# Side-chain edits in a minibinder against a Haemonchus SCP domain-containing protein

The target was an SCP domain-containing protein from Haemonchus.

Target sequence: MLFAFIALTFFQACIAAQGSERPLPKESKDTFETLNMLYSDNLAWSDEWAKKALQWLKKPELVQADMIINGTKSFPKDDAKLLWQKLLEIFESRFEESVDAIEQLPAGTIYGCNGITTELGKEDVISTVCLYKRP

Starting binder sequence: MSNRKLTKEETKEARLERLAEFYEILMKFFAKRVEELGLTEEETEEIKAFIEGFKNRLLAKIL

None of these binders was made or assayed; all structures and effects on binding are predictions.

## Helix 1 and the target surfaces around D41 and W84

The first mutant carried R18Y in binder helix 1, where the arginine had rested against target L38 and Y39 and formed salt bridges with D41 and E103. It was far inferior to the start by the score, so the start remained the working design. The mutant could not be placed reliably on the target. Tyrosine offers a packing surface but no positive charge, which suggested that pairing with the target's acidic residues mattered here.

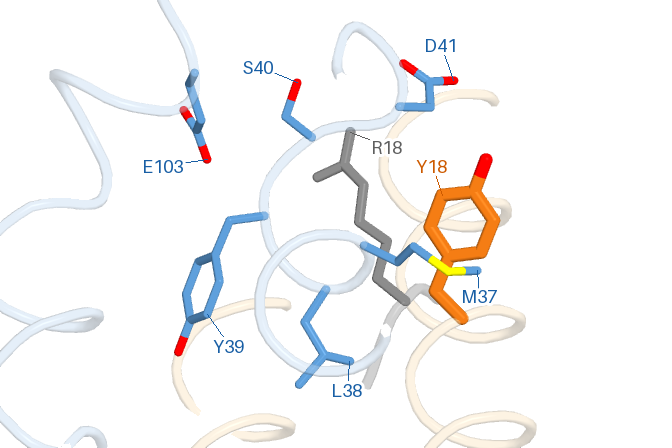
R18Y beside target M37, L38, Y39, S40, D41 and E103, with the old side chain in gray, the new one in orange and target residues in blue. The close-ups each come from a single predicted structure, whose polar contacts are dashed; the text follows the consensus of the predictions, so the two can differ.

F29W changed a phenylalanine farther along helix 1 that had made no consistent contact with the target. The edit was predicted to boost binding greatly and was carried forward. The tryptophan lay against target D30, T31 and W84. In this background, its larger ring probably reached a surface that phenylalanine had left uncovered.

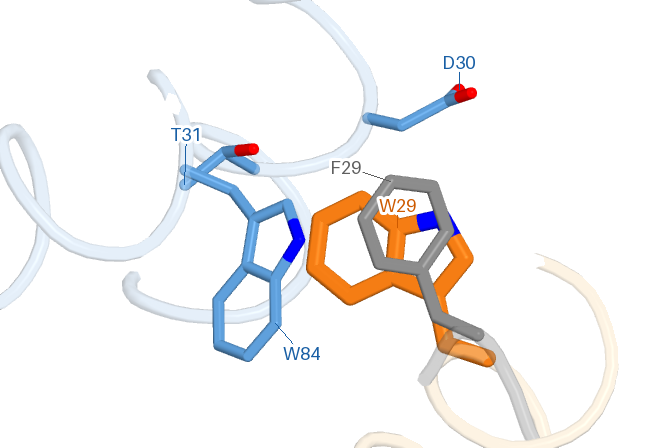
F29W with target D30, T31 and W84.

In binder helix 2, F50K replaced a ring that had contacted target K81, W84, Q85, L88 and E89. This mutant came out far behind the working design. No dependable bound arrangement emerged, plausibly because lysine removed an aromatic surface and brought a charge to the nonpolar side chains of target W84 and L88.

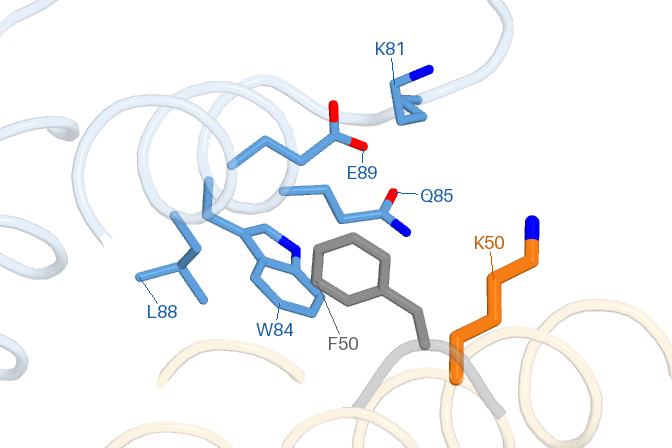
F50K with target K81, W84, Q85, L88 and E89.

## The acidic edge and the neighboring nonpolar face

T11K altered a helix 1 threonine that had only grazed target E103. The mutant was superior by the score and became the working design. The lysine also made only marginal contact with E103. Elsewhere, binder R15 exchanged its salt bridges with target D100 and E103 for pairing with E96, and binder L26 gained contact with target W84. Extra positive charge may have suited this acidic region, but the contacts did not clearly explain the gain.

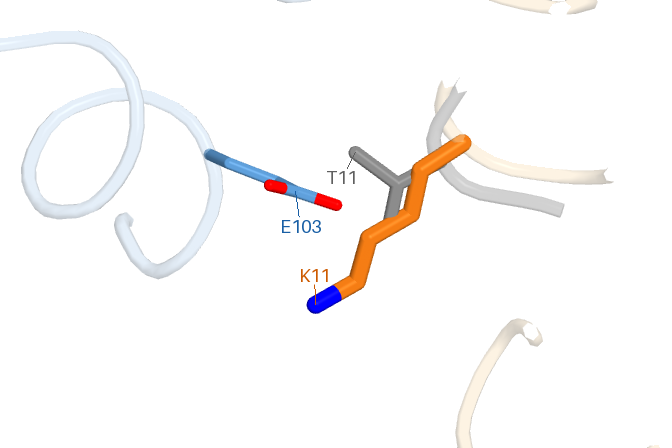
T11K near target E103.

R18Q replaced the arginine that, in the working design, lay against target L38 and Y39, hydrogen-bonded to the Y39 backbone and paired with D41. The edit was predicted to diminish binding sharply. The binder's placement became uncertain. Glutamine can donate hydrogen bonds but is shorter and neutral, so polarity alone appeared insufficient at this position.

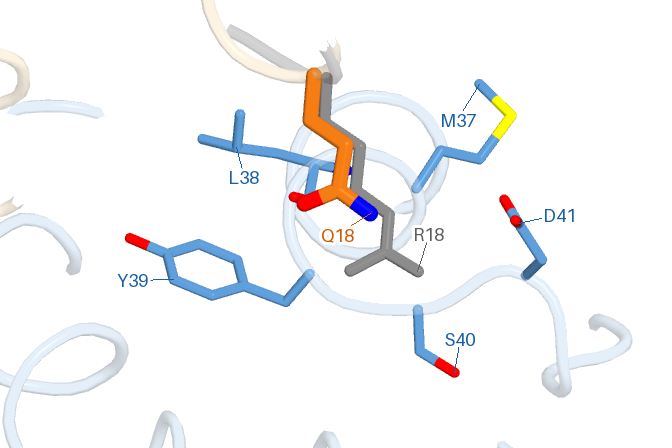
R18Q, superimposed on the working design's pose, with target M37, L38, Y39, S40 and D41.

L26A shortened a helix 1 side chain that had touched target W84 and L88. In the prediction, the mutant came out behind. Alanine kept no lasting contact with the target, although binder L58 gained contact with target L38. A methyl group was probably too short to cover the hydrophobic surface that leucine had buried.

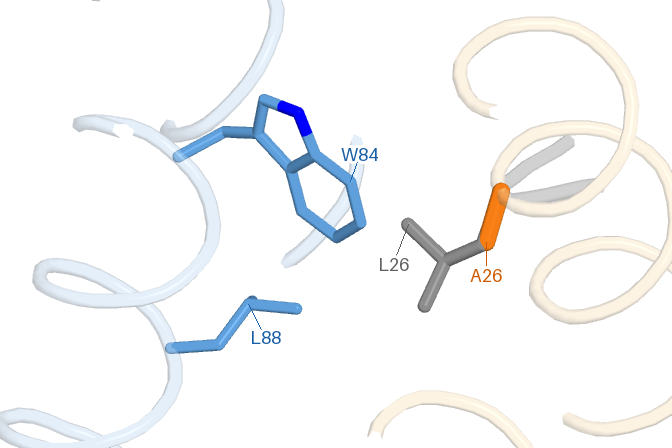
L26A with target W84 and L88.

R18I put a branched hydrocarbon in place of the arginine that engaged target L38, Y39 and D41. By the score, it was far inferior to the working design. The modelled complex was too uncertain for contacts to be assigned. Isoleucine's side chain can form neither a salt bridge nor a hydrogen bond, and nonpolar bulk apparently did not compensate.

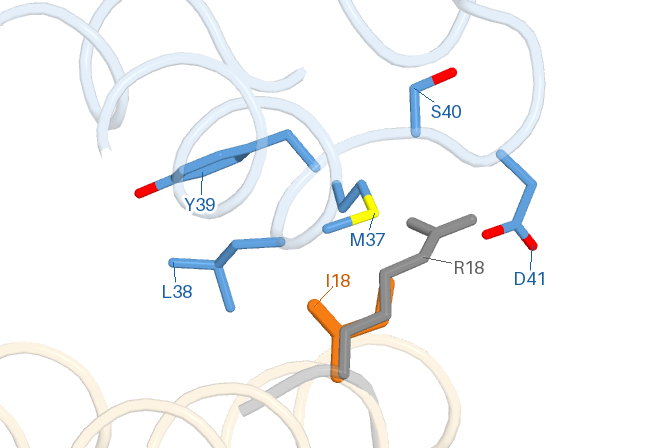
R18I, overlaid on the working design's pose, with target M37, L38, Y39, S40 and D41.

## Helix 2 along target L88, E92 and E96

F54M exchanged a helix 2 ring that had lain against target L88 and E92. Predicted binding was essentially unchanged, and the edit was not kept. Methionine touched the same residues, while binder R15 lost contact with target V99 and binder F50 with target K81 and E89. A flexible hydrophobic side chain seemed able to stand in for the ring here.

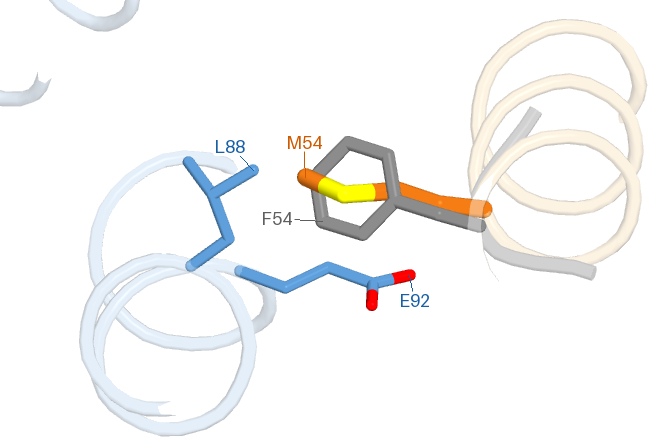
F54M with target L88 and E92.

Near the end of helix 2, K61N replaced a lysine that had rested on target E96. The mutant came out about level in the prediction, and the working design kept its lysine. Asparagine hydrogen-bonded to E96, and binder L58 gained contact with target E92. The old and new interactions were perhaps of similar worth.

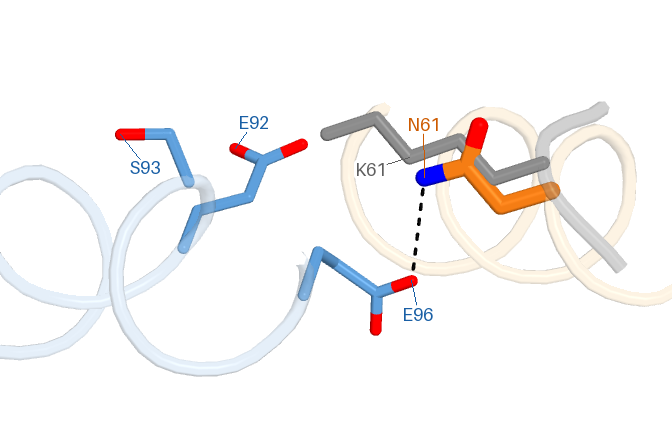
K61N with target E92, S93 and E96.

## Helix 1 along target E96 and L38

R15K changed a helix 1 arginine that had formed a salt bridge with target E96 and touched V99. It was predicted to diminish binding. The lysine paired with target E103 instead, while binder R18 lost its packing against target Y39 and binder R57 its packing against target E92. Because the charge was preserved, the difference probably lay in arginine's greater reach or its broad guanidinium group.

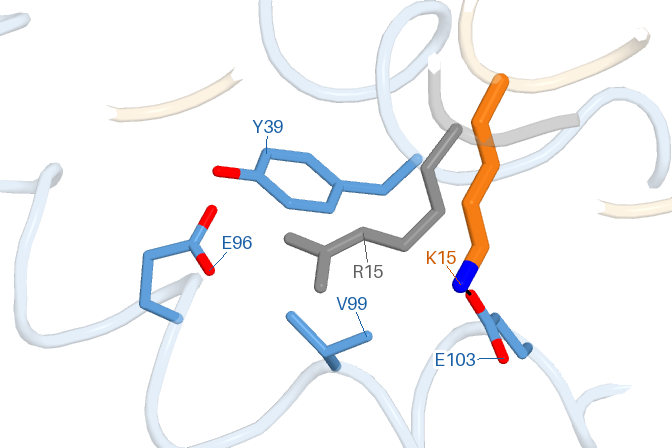
R15K with target Y39, E96, V99 and E103.

F22L edited a helix 1 phenylalanine that had spanned target T34, L38 and L88. The prediction put this mutant far behind the working design. Leucine still met T34 and L38 but no longer reached L88, and binder R18 lost its packing against target Y39. The full ring was probably needed to bridge the target helices carrying L38 and L88.

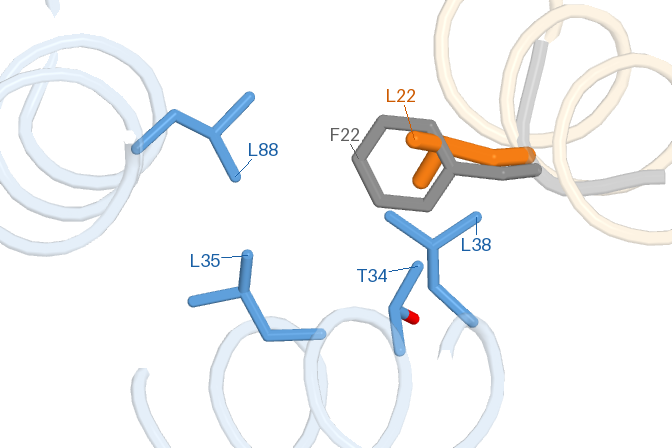
F22L with target T34, L35, L38 and L88.

## Positions across both helices and the N-terminal loop

In K11G+R18I+F22A, the original lysine had brushed target E103, the arginine had engaged target L38, Y39 and D41, and the phenylalanine had contacted target T34, L38 and L88. The combination was far inferior by the score. It yielded no trustworthy model of the complex. R18I had been very costly alone, and alanine at binder position 22 probably removed further packing, but the effect of K11G could not be separated.

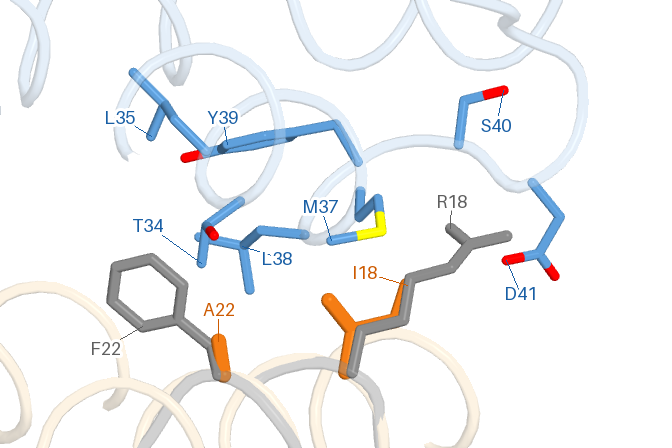
The R18I and F22A edits, superimposed on the working design's pose, with target T34, L35, M37, L38, Y39, S40 and D41.

L6F+R18H+F54R changed a loop leucine with no regular target partner, the arginine at target L38, Y39 and D41, and the phenylalanine at target L88 and E92. Together the edits were predicted to diminish binding greatly. No binding position could be assigned with confidence. Histidine is short and mostly neutral, so it probably failed to replace arginine, and a charge beside target L88 may have added a penalty. None of these edits was tried alone.

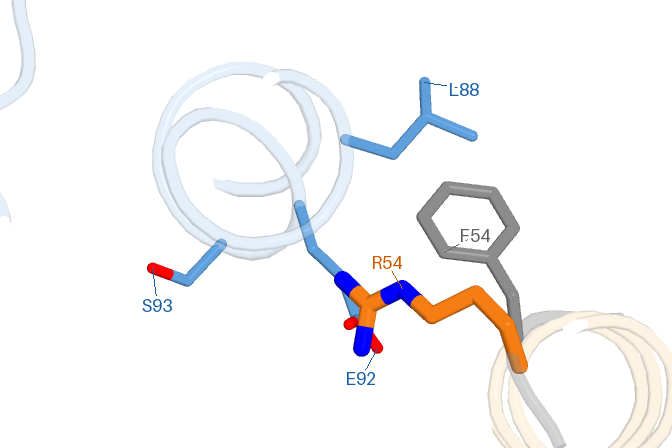
The F54R edit, overlaid on the working design's pose, with target L88, E92 and S93.

L6Y+R18F+W29Y altered the same loop leucine and arginine, along with the tryptophan that now covered target D30, T31, T34 and W84. This mutant fell far behind in the prediction. Its position on the target was unresolved. The result resembled that of R18Y and was consistent with a ring being a poor substitute for binder R18, though the other edits may have contributed.

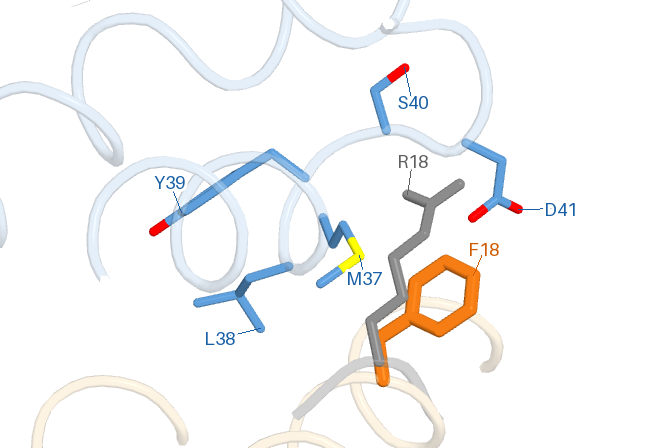
The R18F edit, superimposed on the working design's pose, with target M37, L38, Y39, S40 and D41.

G53A added a methyl group at a helix 2 position that had no sustained contact with the target. The mutant was comparable by the score and was not adopted. Alanine likewise found no steady partner. It generally stabilizes helices relative to glycine, but no benefit was evident here.

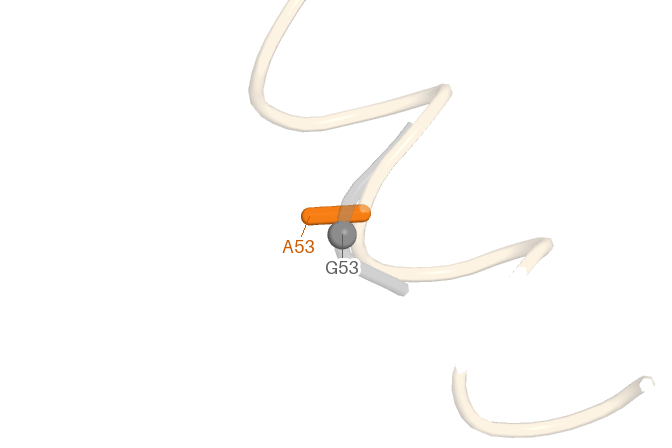
G53A, with no target residue near enough to be drawn.

W29F+R33D+L58R changed the tryptophan at target D30, T31, T34 and W84, a helix 1 arginine lying against target L82, and a helix 2 leucine touching target E96. The mutant came out ahead in the prediction and became the working design. Binder F29 kept the tryptophan's partners, although phenylalanine had not held them in the starting design. Binder D33 stayed against target L82 and hydrogen-bonded to W84, while binder R58 lay along target L38, Y39 and E96 and formed a salt bridge with E96.

Elsewhere, binder R15 left target E96 and V99 to pair again with D100 and E103, binder R18 gained contact with target S40, and binder F50 lost contact with target K81. The new polar bonds may have helped seat the binder so that the smaller ring sufficed at position 29, but the gain could not be credited to any single edit.

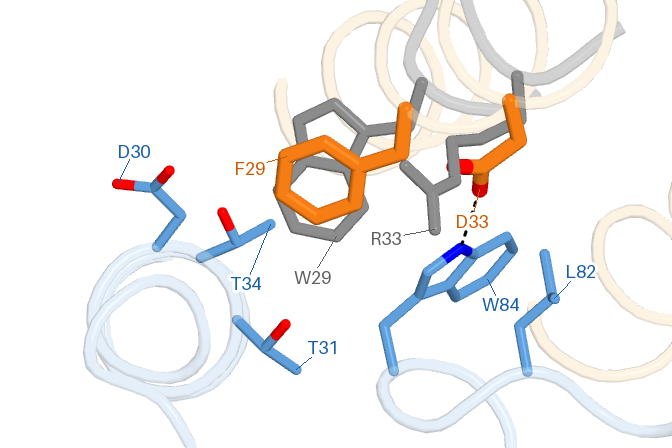
The W29F and R33D edits with target D30, T31, T34, L82 and W84.

## The whole interface

The best design overall differed from the start by T11K+R33D+L58R, with position 29 back at phenylalanine. It was far superior to the start by the score, and its interface was modelled with confidence.

Final binder sequence: MSNRKLTKEEKKEARLERLAEFYEILMKFFAKDVEELGLTEEETEEIKAFIEGFKNRRLAKIL

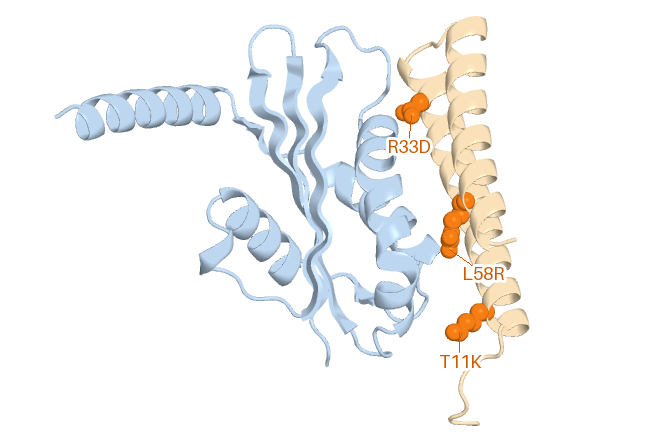
The final complex, with the target in pale blue, the binder in pale orange and side chains that differ from the start as orange spheres.

The predictions favored large hydrophobic side chains over target T34, L38, W84 and L88, chiefly binder F22, L26 and F50, with L19, I25, I47 and I51 also in contact but never varied. They also favored an aromatic ring at binder position 29 seated against target D30, T31 and W84, whether tryptophan or, alongside D33 and R58, phenylalanine. Binder position 54 accepted phenylalanine or methionine, and positions 53 and 61 tolerated the edits tried.

Along the target's acidic edge, the predictions favored positive charge, especially arginine: binder R18 at target D41 and the nearby backbone, and binder R15 within reach of target E96, D100 or E103. Lysine was preferred to threonine at binder position 11. Binder R58 at target E96 and binder D33 at target W84 were supported only as part of a combination. The changes to avoid, according to the predictions, were replacing binder R18 with a neutral side chain, shortening R15 to lysine, shrinking F22 or L26, and putting a charged residue such as lysine in place of F50.